# Computed Mutants of a Minibinder for a Bacterial DUF3024 Domain-Containing Protein

The target was a DUF3024 domain-containing protein from Bacteria.

Target sequence: MALEIFSMVDIIETMENYIEKNRPEPEIRPLLDIGYEISGQSVILHEIRPRWNNPSEIHHSAYAKTTFVKNKNCWKVFWMRASGKWESYEPKPEVKSLKAFLALVDEDKHHCFNG

Starting binder sequence: MKKIKLSSKGSSKKEKILALLREAMVMTYLFMEESGNFDVNDKDDQNIIKAFLKDYKFMKKIIFAQ

This is the structural model for those sequences.
Amino acid sequence: MALEIFSMVDIIETMENYIEKNRPEPEIRPLLDIGYEISGQSVILHEIRPRWNNPSEIHHSAYAKTTFVKNKNCWKVFWMRASGKWESYEPKPEVKSLKAFLALVDEDKHHCFNG
Amino acid sequence: MKKIKLSSKGSSKKEKILALLREAMVMTYLFMEESGNFDVNDKDDQNIIKAFLKDYKFMKKIIFAQ
């Protein structure tokens, strides 16, 4: 319990900094923005944009996920398939830190995370 | 706010004070969670953490800008 609160604060800090560094300029954000969600042991990245058929409706599209595996002390890396299912990121299925996951997303050498 | 006069390692002391502030807030969240008044998996409680971190980041910016 105590270790989870310390880890959660560090995770939130890391993700808040990442979003602020990588989100589009304020003028573009109504058309395309990014966000994140923490769910259980997982951190999930979302694109945020209006629906093409109803621009007043905002859509969140998950594109990258990492899950902390306590017994391996590692972060598993997943990407969102067109089918809507999470698939392991085969080029590097595990990383040692949340920041390493974010570096993989930024590199996107195999164009999995950005489609 | 009262001016704090630090040694020749002024940035080192400012960093330590800020680290203690952050640690104190995290310990407060721990106490609240153990007493049933805070849940780190609840989105509203996560927003409380986000708000603190935003204020903490702003405070760091002010303190080190001078």

All structures and all effects on binding were computed, the latter from a prediction model's scoring of the interface; nothing was measured.

## The first helix and the connecting loop

The starting design served as the first template. The first mutant combined two replacements in the binder, Tyr29Leu on helix 1 and Asn41His in the loop between the helices. Predicted affinity was about unchanged, and the template was kept. Tyr29 had packed against target Ile5, whereas Leu29 only grazed it. His41 went the other way: Asn41 had made slight contact with target Met8 and Gly40, while the histidine packed against Met8 and hydrogen-bonded to target Glu4. The gain at 41 may have offset the loss at 29, but the pair was not separated here.

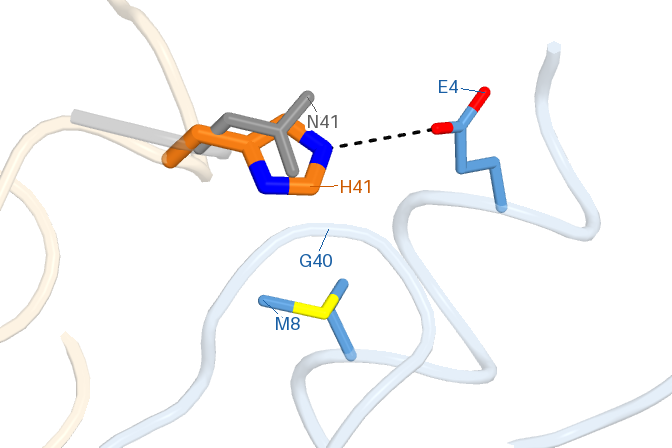
Close-up of Asn41His with target residues Glu4, Met8 and Gly40; the old side chain is gray, the new one orange and the target blue. These views use one predicted model apiece and draw its polar contacts as dashes; some don't hold up in repeat predictions, and the text doesn't count them.

The next mutant carried a single loop replacement, Val40Met. The predicted effect was negative, and the template again stayed as it was. In the template, Val40 packed against target Ile5 and Met8. The model gave no reliable placement for Met40, so the contacts cannot say why this longer, still nonpolar side chain scored lower on its own.

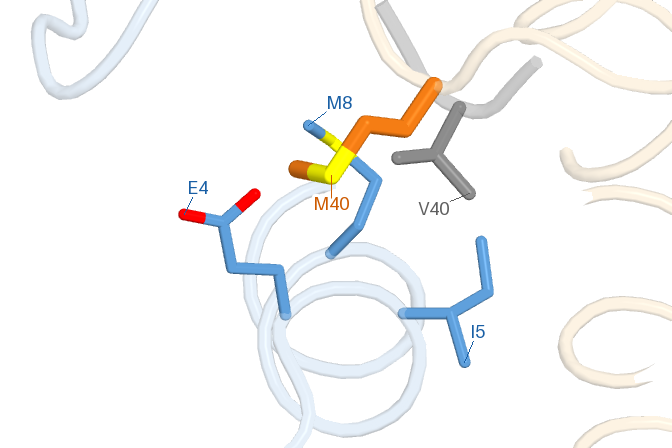
Close-up of Val40Met with target residues Glu4, Ile5 and Met8.

Four replacements then came together: Val26Thr on helix 1, Val40Met and Asn41His in the loop, and Lys50Arg on helix 2. This mutant was predicted to bind more tightly and became the new template. Thr26 kept the contacts of Val26 with target Phe6 and Val9 and added Ile5. Met40 now had a clear position, touching Glu4 as well as Ile5 and Met8, and His41 packed against Met8 and Gly40. Arg50 retained the lysine's salt bridge with target Glu16 and added a hydrogen bond to target Tyr36. Elsewhere, binder Leu30 lost its contact with Ala2, and Glu33 lost Met1. The added contacts are a plausible source of the gain, though it cannot be assigned to any one replacement.

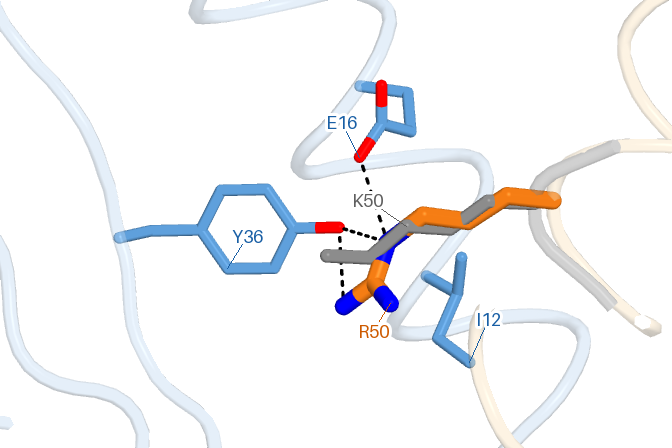
Close-up of Lys50Arg with target residues Ile12, Glu16 and Tyr36.

## Residue 26 and the faces of both helices

Thr26Val, made alone, restored the original residue on helix 1 within the new template. It was inferior by the score and was not carried forward. Valine still packed against target Phe6 and Val9 but no longer against Ile5. The two side chains are similar in size, so the lost Ile5 contact is the likeliest visible reason for the lower prediction.

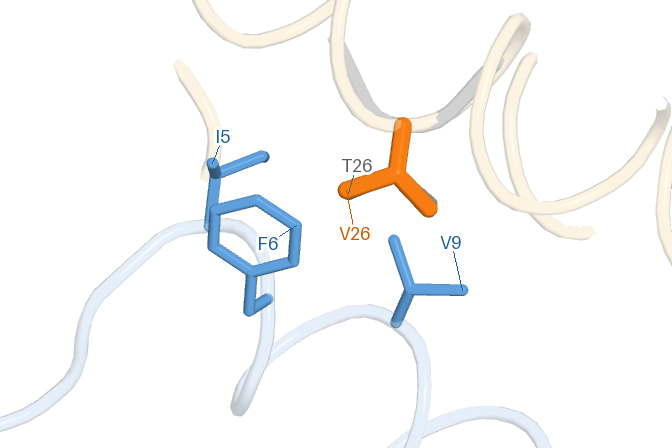
Close-up of Thr26Val with target residues Ile5, Phe6 and Val9.

A further mutant joined Glu23Ala and Thr26Ala on helix 1 with Leu53Val and Lys57Glu on helix 2. Its predicted affinity fell, leaving the template in place. Residue 23 grazed target Phe6 before and after. Ala26 held on to Phe6 but lost Ile5 and Val9, and Val53 kept Ile12 and Glu13 but lost Val9. Glu57 kept the hydrogen bond to target Asn17 that Lys57 had made, yet it now sat close to Glu13, which carries the same charge. New contacts from binder Tyr56 and Lys60 to Glu13 did not rescue the score, and His41 lost Met8. Smaller side chains and the like charges probably both counted against this mutant, in unknown proportion.

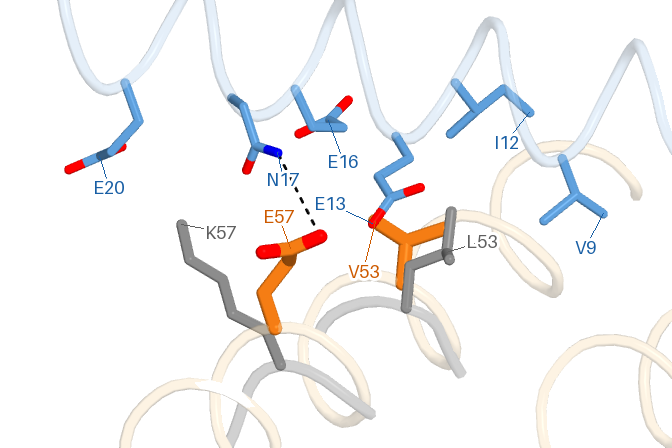
Close-up of Leu53Val and Lys57Glu with target residues Val9, Ile12, Glu13, Glu16, Asn17 and Glu20.

Another set of four consisted of Thr26Asp, Lys43Tyr, Arg50Tyr and Leu53Phe. It was predicted to bind far more weakly, so the template did not change. None of the new side chains could be placed with confidence. In the template, Thr26 lay against Ile5, Phe6 and Val9, Arg50 paired with Glu16 and Tyr36, and Leu53 packed against Val9, Ile12 and Glu13; Lys43 had no lasting contact. One likely contributor is the loss of positive charge at 50, since tyrosine cannot form a salt bridge with Glu16.

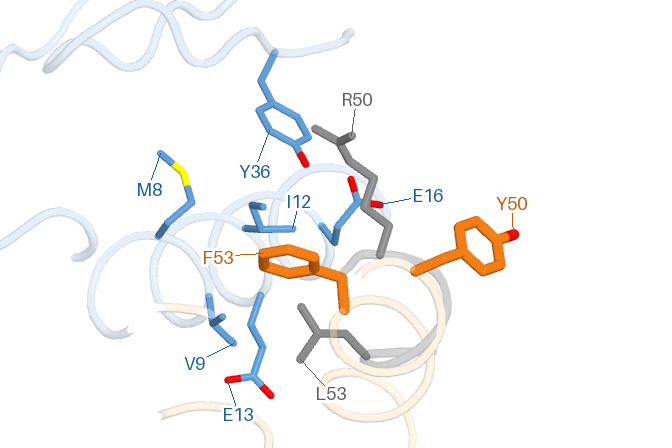
Close-up of Arg50Tyr and Leu53Phe, laid onto the earlier design's pose, with target residues Met8, Val9, Ile12, Glu13, Glu16 and Tyr36.

Thr26Trp tested a large aromatic side chain at the same helix 1 position, with nothing else altered. Predicted affinity dropped sharply, and the replacement was discarded. Trp26 touched only target Phe6, giving up Ile5 and Val9, and neighboring Met27 lost its own contact with Phe6. The inference is that tryptophan was too bulky for this site.

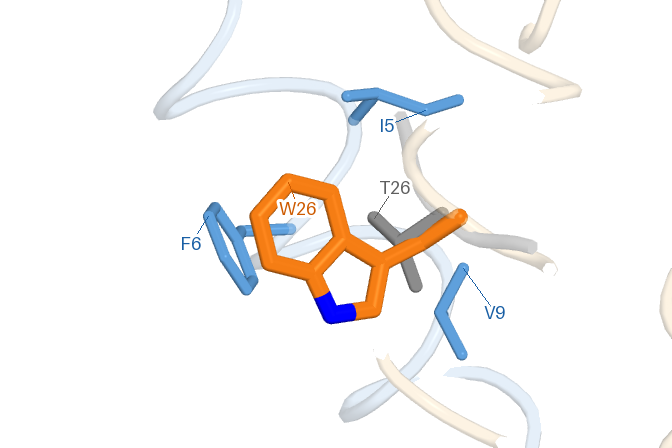
Close-up of Thr26Trp with target residues Ile5, Phe6 and Val9.

## Residue 29, the loop and the second helix

Tyr29Leu returned, this time alone. It was superior by the score and gave the next template. Tyr29 had packed against target Ile5 and Val9; Leu29 kept only Ile5. Binder Leu30 regained Ala2, while His41 lost its packing on Met8. Counting contacts does not explain the improvement, although a smaller, wholly nonpolar side chain is chemically at home beside Ile5.

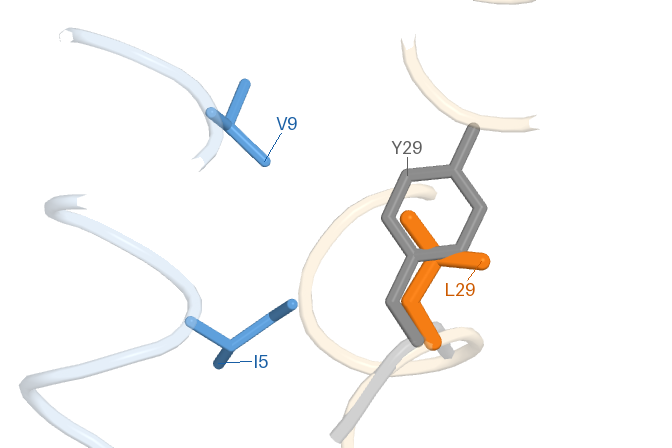
Close-up of Tyr29Leu with target residues Ile5 and Val9.

The following mutant spread four replacements over the interface: Arg22Tyr on helix 1, Met40Leu and Lys43Asn in the loop, and Gln46Phe on helix 2. The predicted effect was strongly negative, and the template stood. Arg22 had formed salt bridges with target Asp10 and Glu13, and Lys43 had paired with Glu37. Met40 had packed against Glu4, Ile5 and Met8, and Gln46 against Ile12. No trustworthy position emerged for any replacement. Removing two positive charges that faced acidic target residues is a reasonable partial explanation.

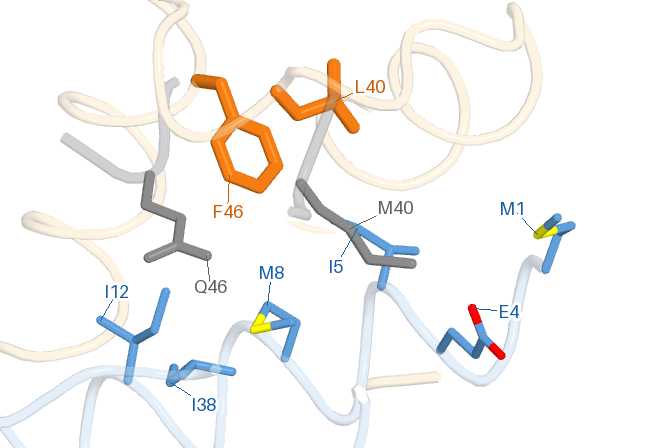
Close-up of Met40Leu and Gln46Phe, laid onto the earlier design's pose, with target residues Met1, Glu4, Ile5, Met8, Ile12 and Ile38.

Leu29Ile was next paired with Arg50Trp. By the score this mutant was much inferior, and neither replacement was kept. Leu29 had packed against Ile5, and Arg50 had combined its Glu16 salt bridge with a hydrogen bond to Tyr36. The placement of both new residues was unreliable. Tryptophan is uncharged and cannot replace that salt bridge, which may account for part of the fall; the share due to isoleucine is unknown.

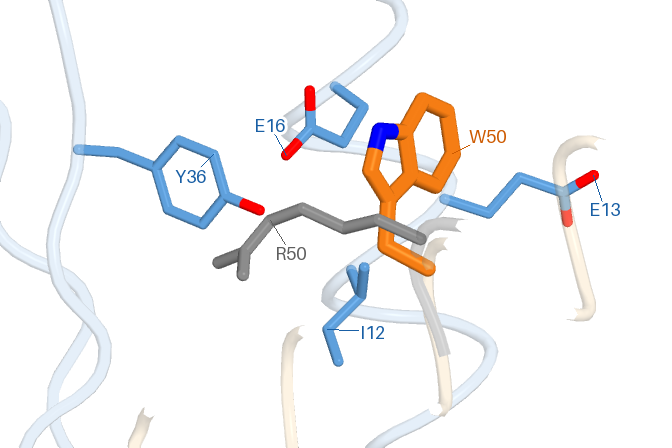
Close-up of Arg50Trp with target residues Ile12, Glu13, Glu16 and Tyr36.

On helix 2, Ile49Met and Leu53Trp were then introduced together. Predicted affinity decreased by a wide margin, with no change of template. Ile49 had lain against target Val9 and Ile12, and Leu53 against the same two residues plus Glu13. The model was unsure where either new side chain went. Tryptophan's extra bulk at 53 is a possible cause, but methionine at 49 was never tested separately.

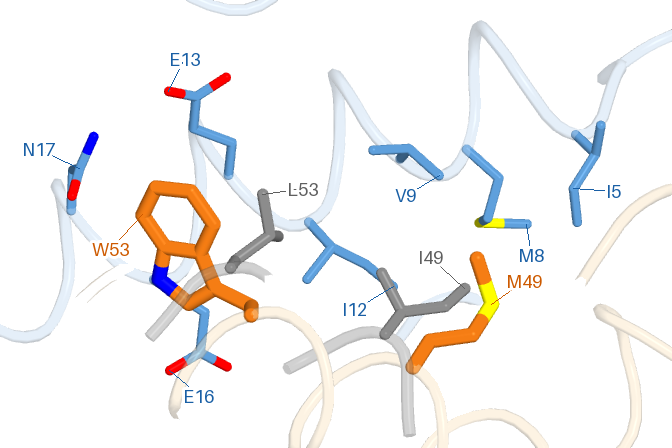
Close-up of Ile49Met and Leu53Trp with target residues Ile5, Met8, Val9, Ile12, Glu13, Glu16 and Asn17.

## Residue 23 and sites away from the target

Glu23Ile on helix 1 was combined with Phe64Leu near the end of helix 2. Predicted affinity rose, and both replacements entered the template. Glu23 had packed against target Phe6, but Ile23 made no lasting contact, and residue 64 touched the target neither before nor after. The contacts therefore do not account for the gain, nor do they show which replacement produced it.

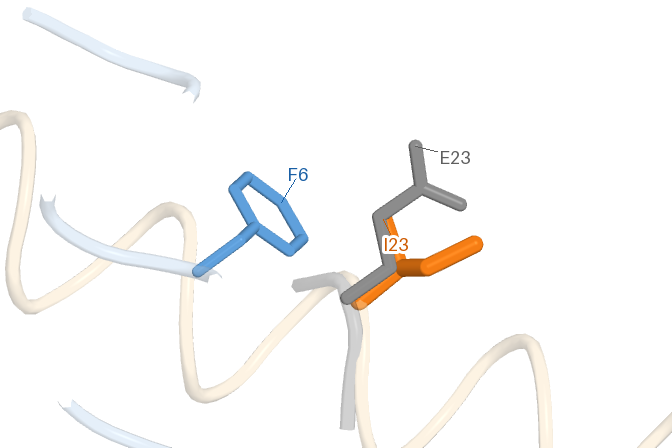
Close-up of Glu23Ile with target residue Phe6.

Ser7Asp and Ser11Leu, both early in helix 1, formed the next mutant. The score hardly moved, and the template was retained. Neither position met the target with the old or the new side chain, which fits the flat prediction.

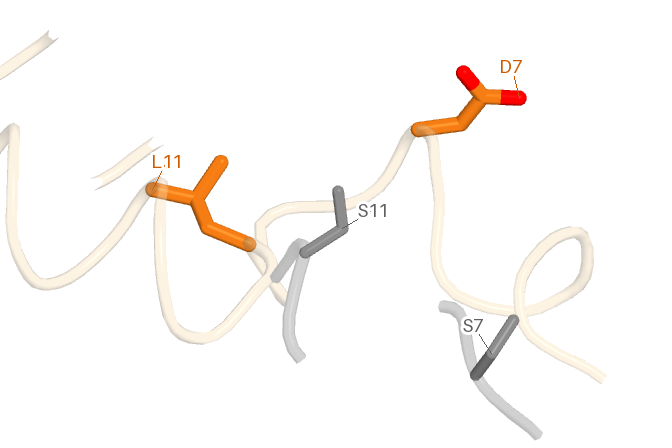
Close-up of Ser7Asp and Ser11Leu, with the old binder laid onto the new pose and no target residue close enough to be drawn.

## The loop and both helices together

Met40Leu in the loop was joined by Leu53Tyr on helix 2. The pair was predicted to bind much more weakly and was set aside. Leu40 preserved the methionine's contacts with Glu4, Ile5 and Met8. Tyr53, by contrast, lost Val9 and Ile12, kept Glu13, and gained Glu16 and a hydrogen bond to Asn17; Gln46 also lost Ile12. Suspicion falls on position 53, where a more polar side chain gave up nonpolar packing, though the two replacements were not separated.

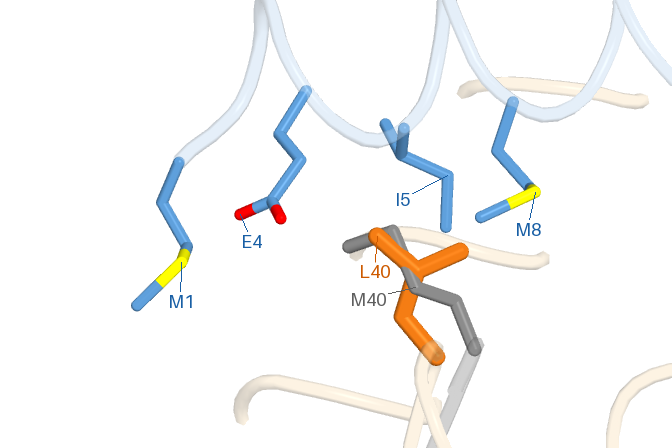
Close-up of Met40Leu with target residues Met1, Glu4, Ile5 and Met8.

Two helix 1 replacements followed, Leu29Val and Glu33Arg. The predicted effect was negative and large, and the template remained. Leu29 had packed against Ile5, and Glu33 had just touched Met1; both contacts vanished. Valine's smaller size may have cost the Ile5 contact, but the contribution of Arg33 is unresolved.

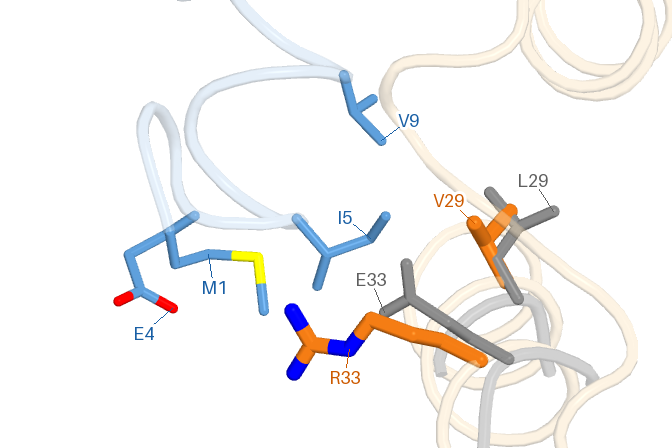
Close-up of Leu29Val and Glu33Arg with target residues Met1, Glu4, Ile5 and Val9.

Another mutant held Thr26Phe and Glu34Val on helix 1, Lys43Arg in the loop, and Leu53Lys on helix 2. It, too, was far inferior by the score and left the template untouched. Thr26 had packed against Ile5 and Phe6, Glu34 had brushed Met1, Lys43 had lain against Glu37, and Leu53 had covered Val9, Ile12 and Glu13. No new side chain had a dependable position. A charged lysine in place of leucine beside Val9 and Ile12 is one probable liability among the four changes.

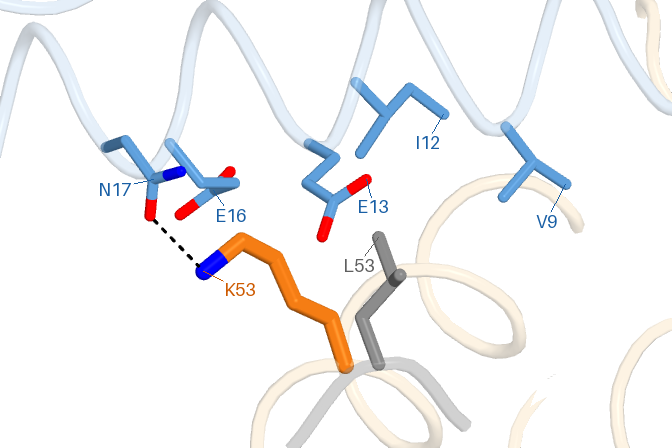
Close-up of Leu53Lys with target residues Val9, Ile12, Glu13, Glu16 and Asn17.

## The final design

The best design was the template that gained Ile23 and Leu64. It also carried Thr26, Leu29, Met40, His41 and Arg50, and its predicted affinity was far above that of the starting design.

Final binder sequence: MKKIKLSSKGSSKKEKILALLRIAMTMTLLFMEESGNFDMHDKDDQNIIRAFLKDYKFMKKIILAQ

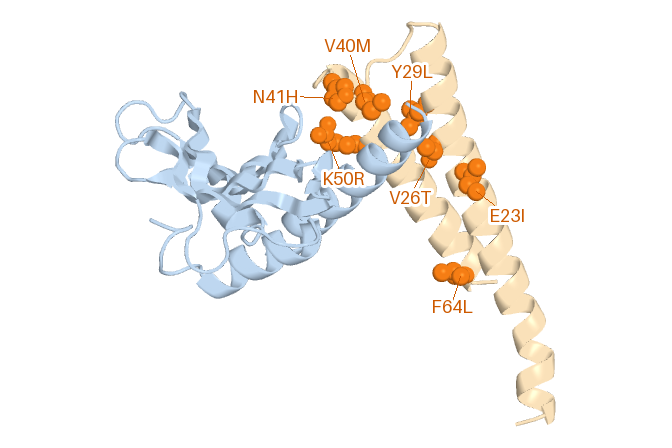
The whole final complex, with the target pale blue, the binder pale orange and the side chains that differ from the start shown as orange spheres.

## What this target wants from a binder

The predictions favor a nonpolar core bordered by positive charge. Binder Met27, Leu29, Leu30, Met40, Ile49 and Leu53 covered the target's Ala2, Ile5, Phe6, Met8, Val9 and Ile12. Leucine at 29 has the clearest support, having improved the score alone. At 53, every departure from leucine came in a mutant that scored worse, always with other changes. Met27 and Leu30 were never varied.

Position 26 favors threonine. Valine and, more severely, tryptophan lowered the prediction on their own; alanine, aspartate and phenylalanine appeared only in weaker combinations.

In the loop, methionine at 40 scored worse alone in the starting design but belonged to a successful combination, so its value seems to depend on context. Histidine at 41 can reach Glu4 or Met8, but its separate effect is unknown.

Arginine at 50 suits Glu16 and Tyr36, and Arg22 suits Asp10 and Glu13. Lys43 can meet Glu37, though that contact came and went. The predictions advise against uncharged aromatics at 50, bulky aromatics at 26, and added negative charge near Glu13, with the evidence at 50 and for the added charge coming only from combined replacements. The benefit of the changes at 23 and 64 remains unexplained and should not be read as a contact rule.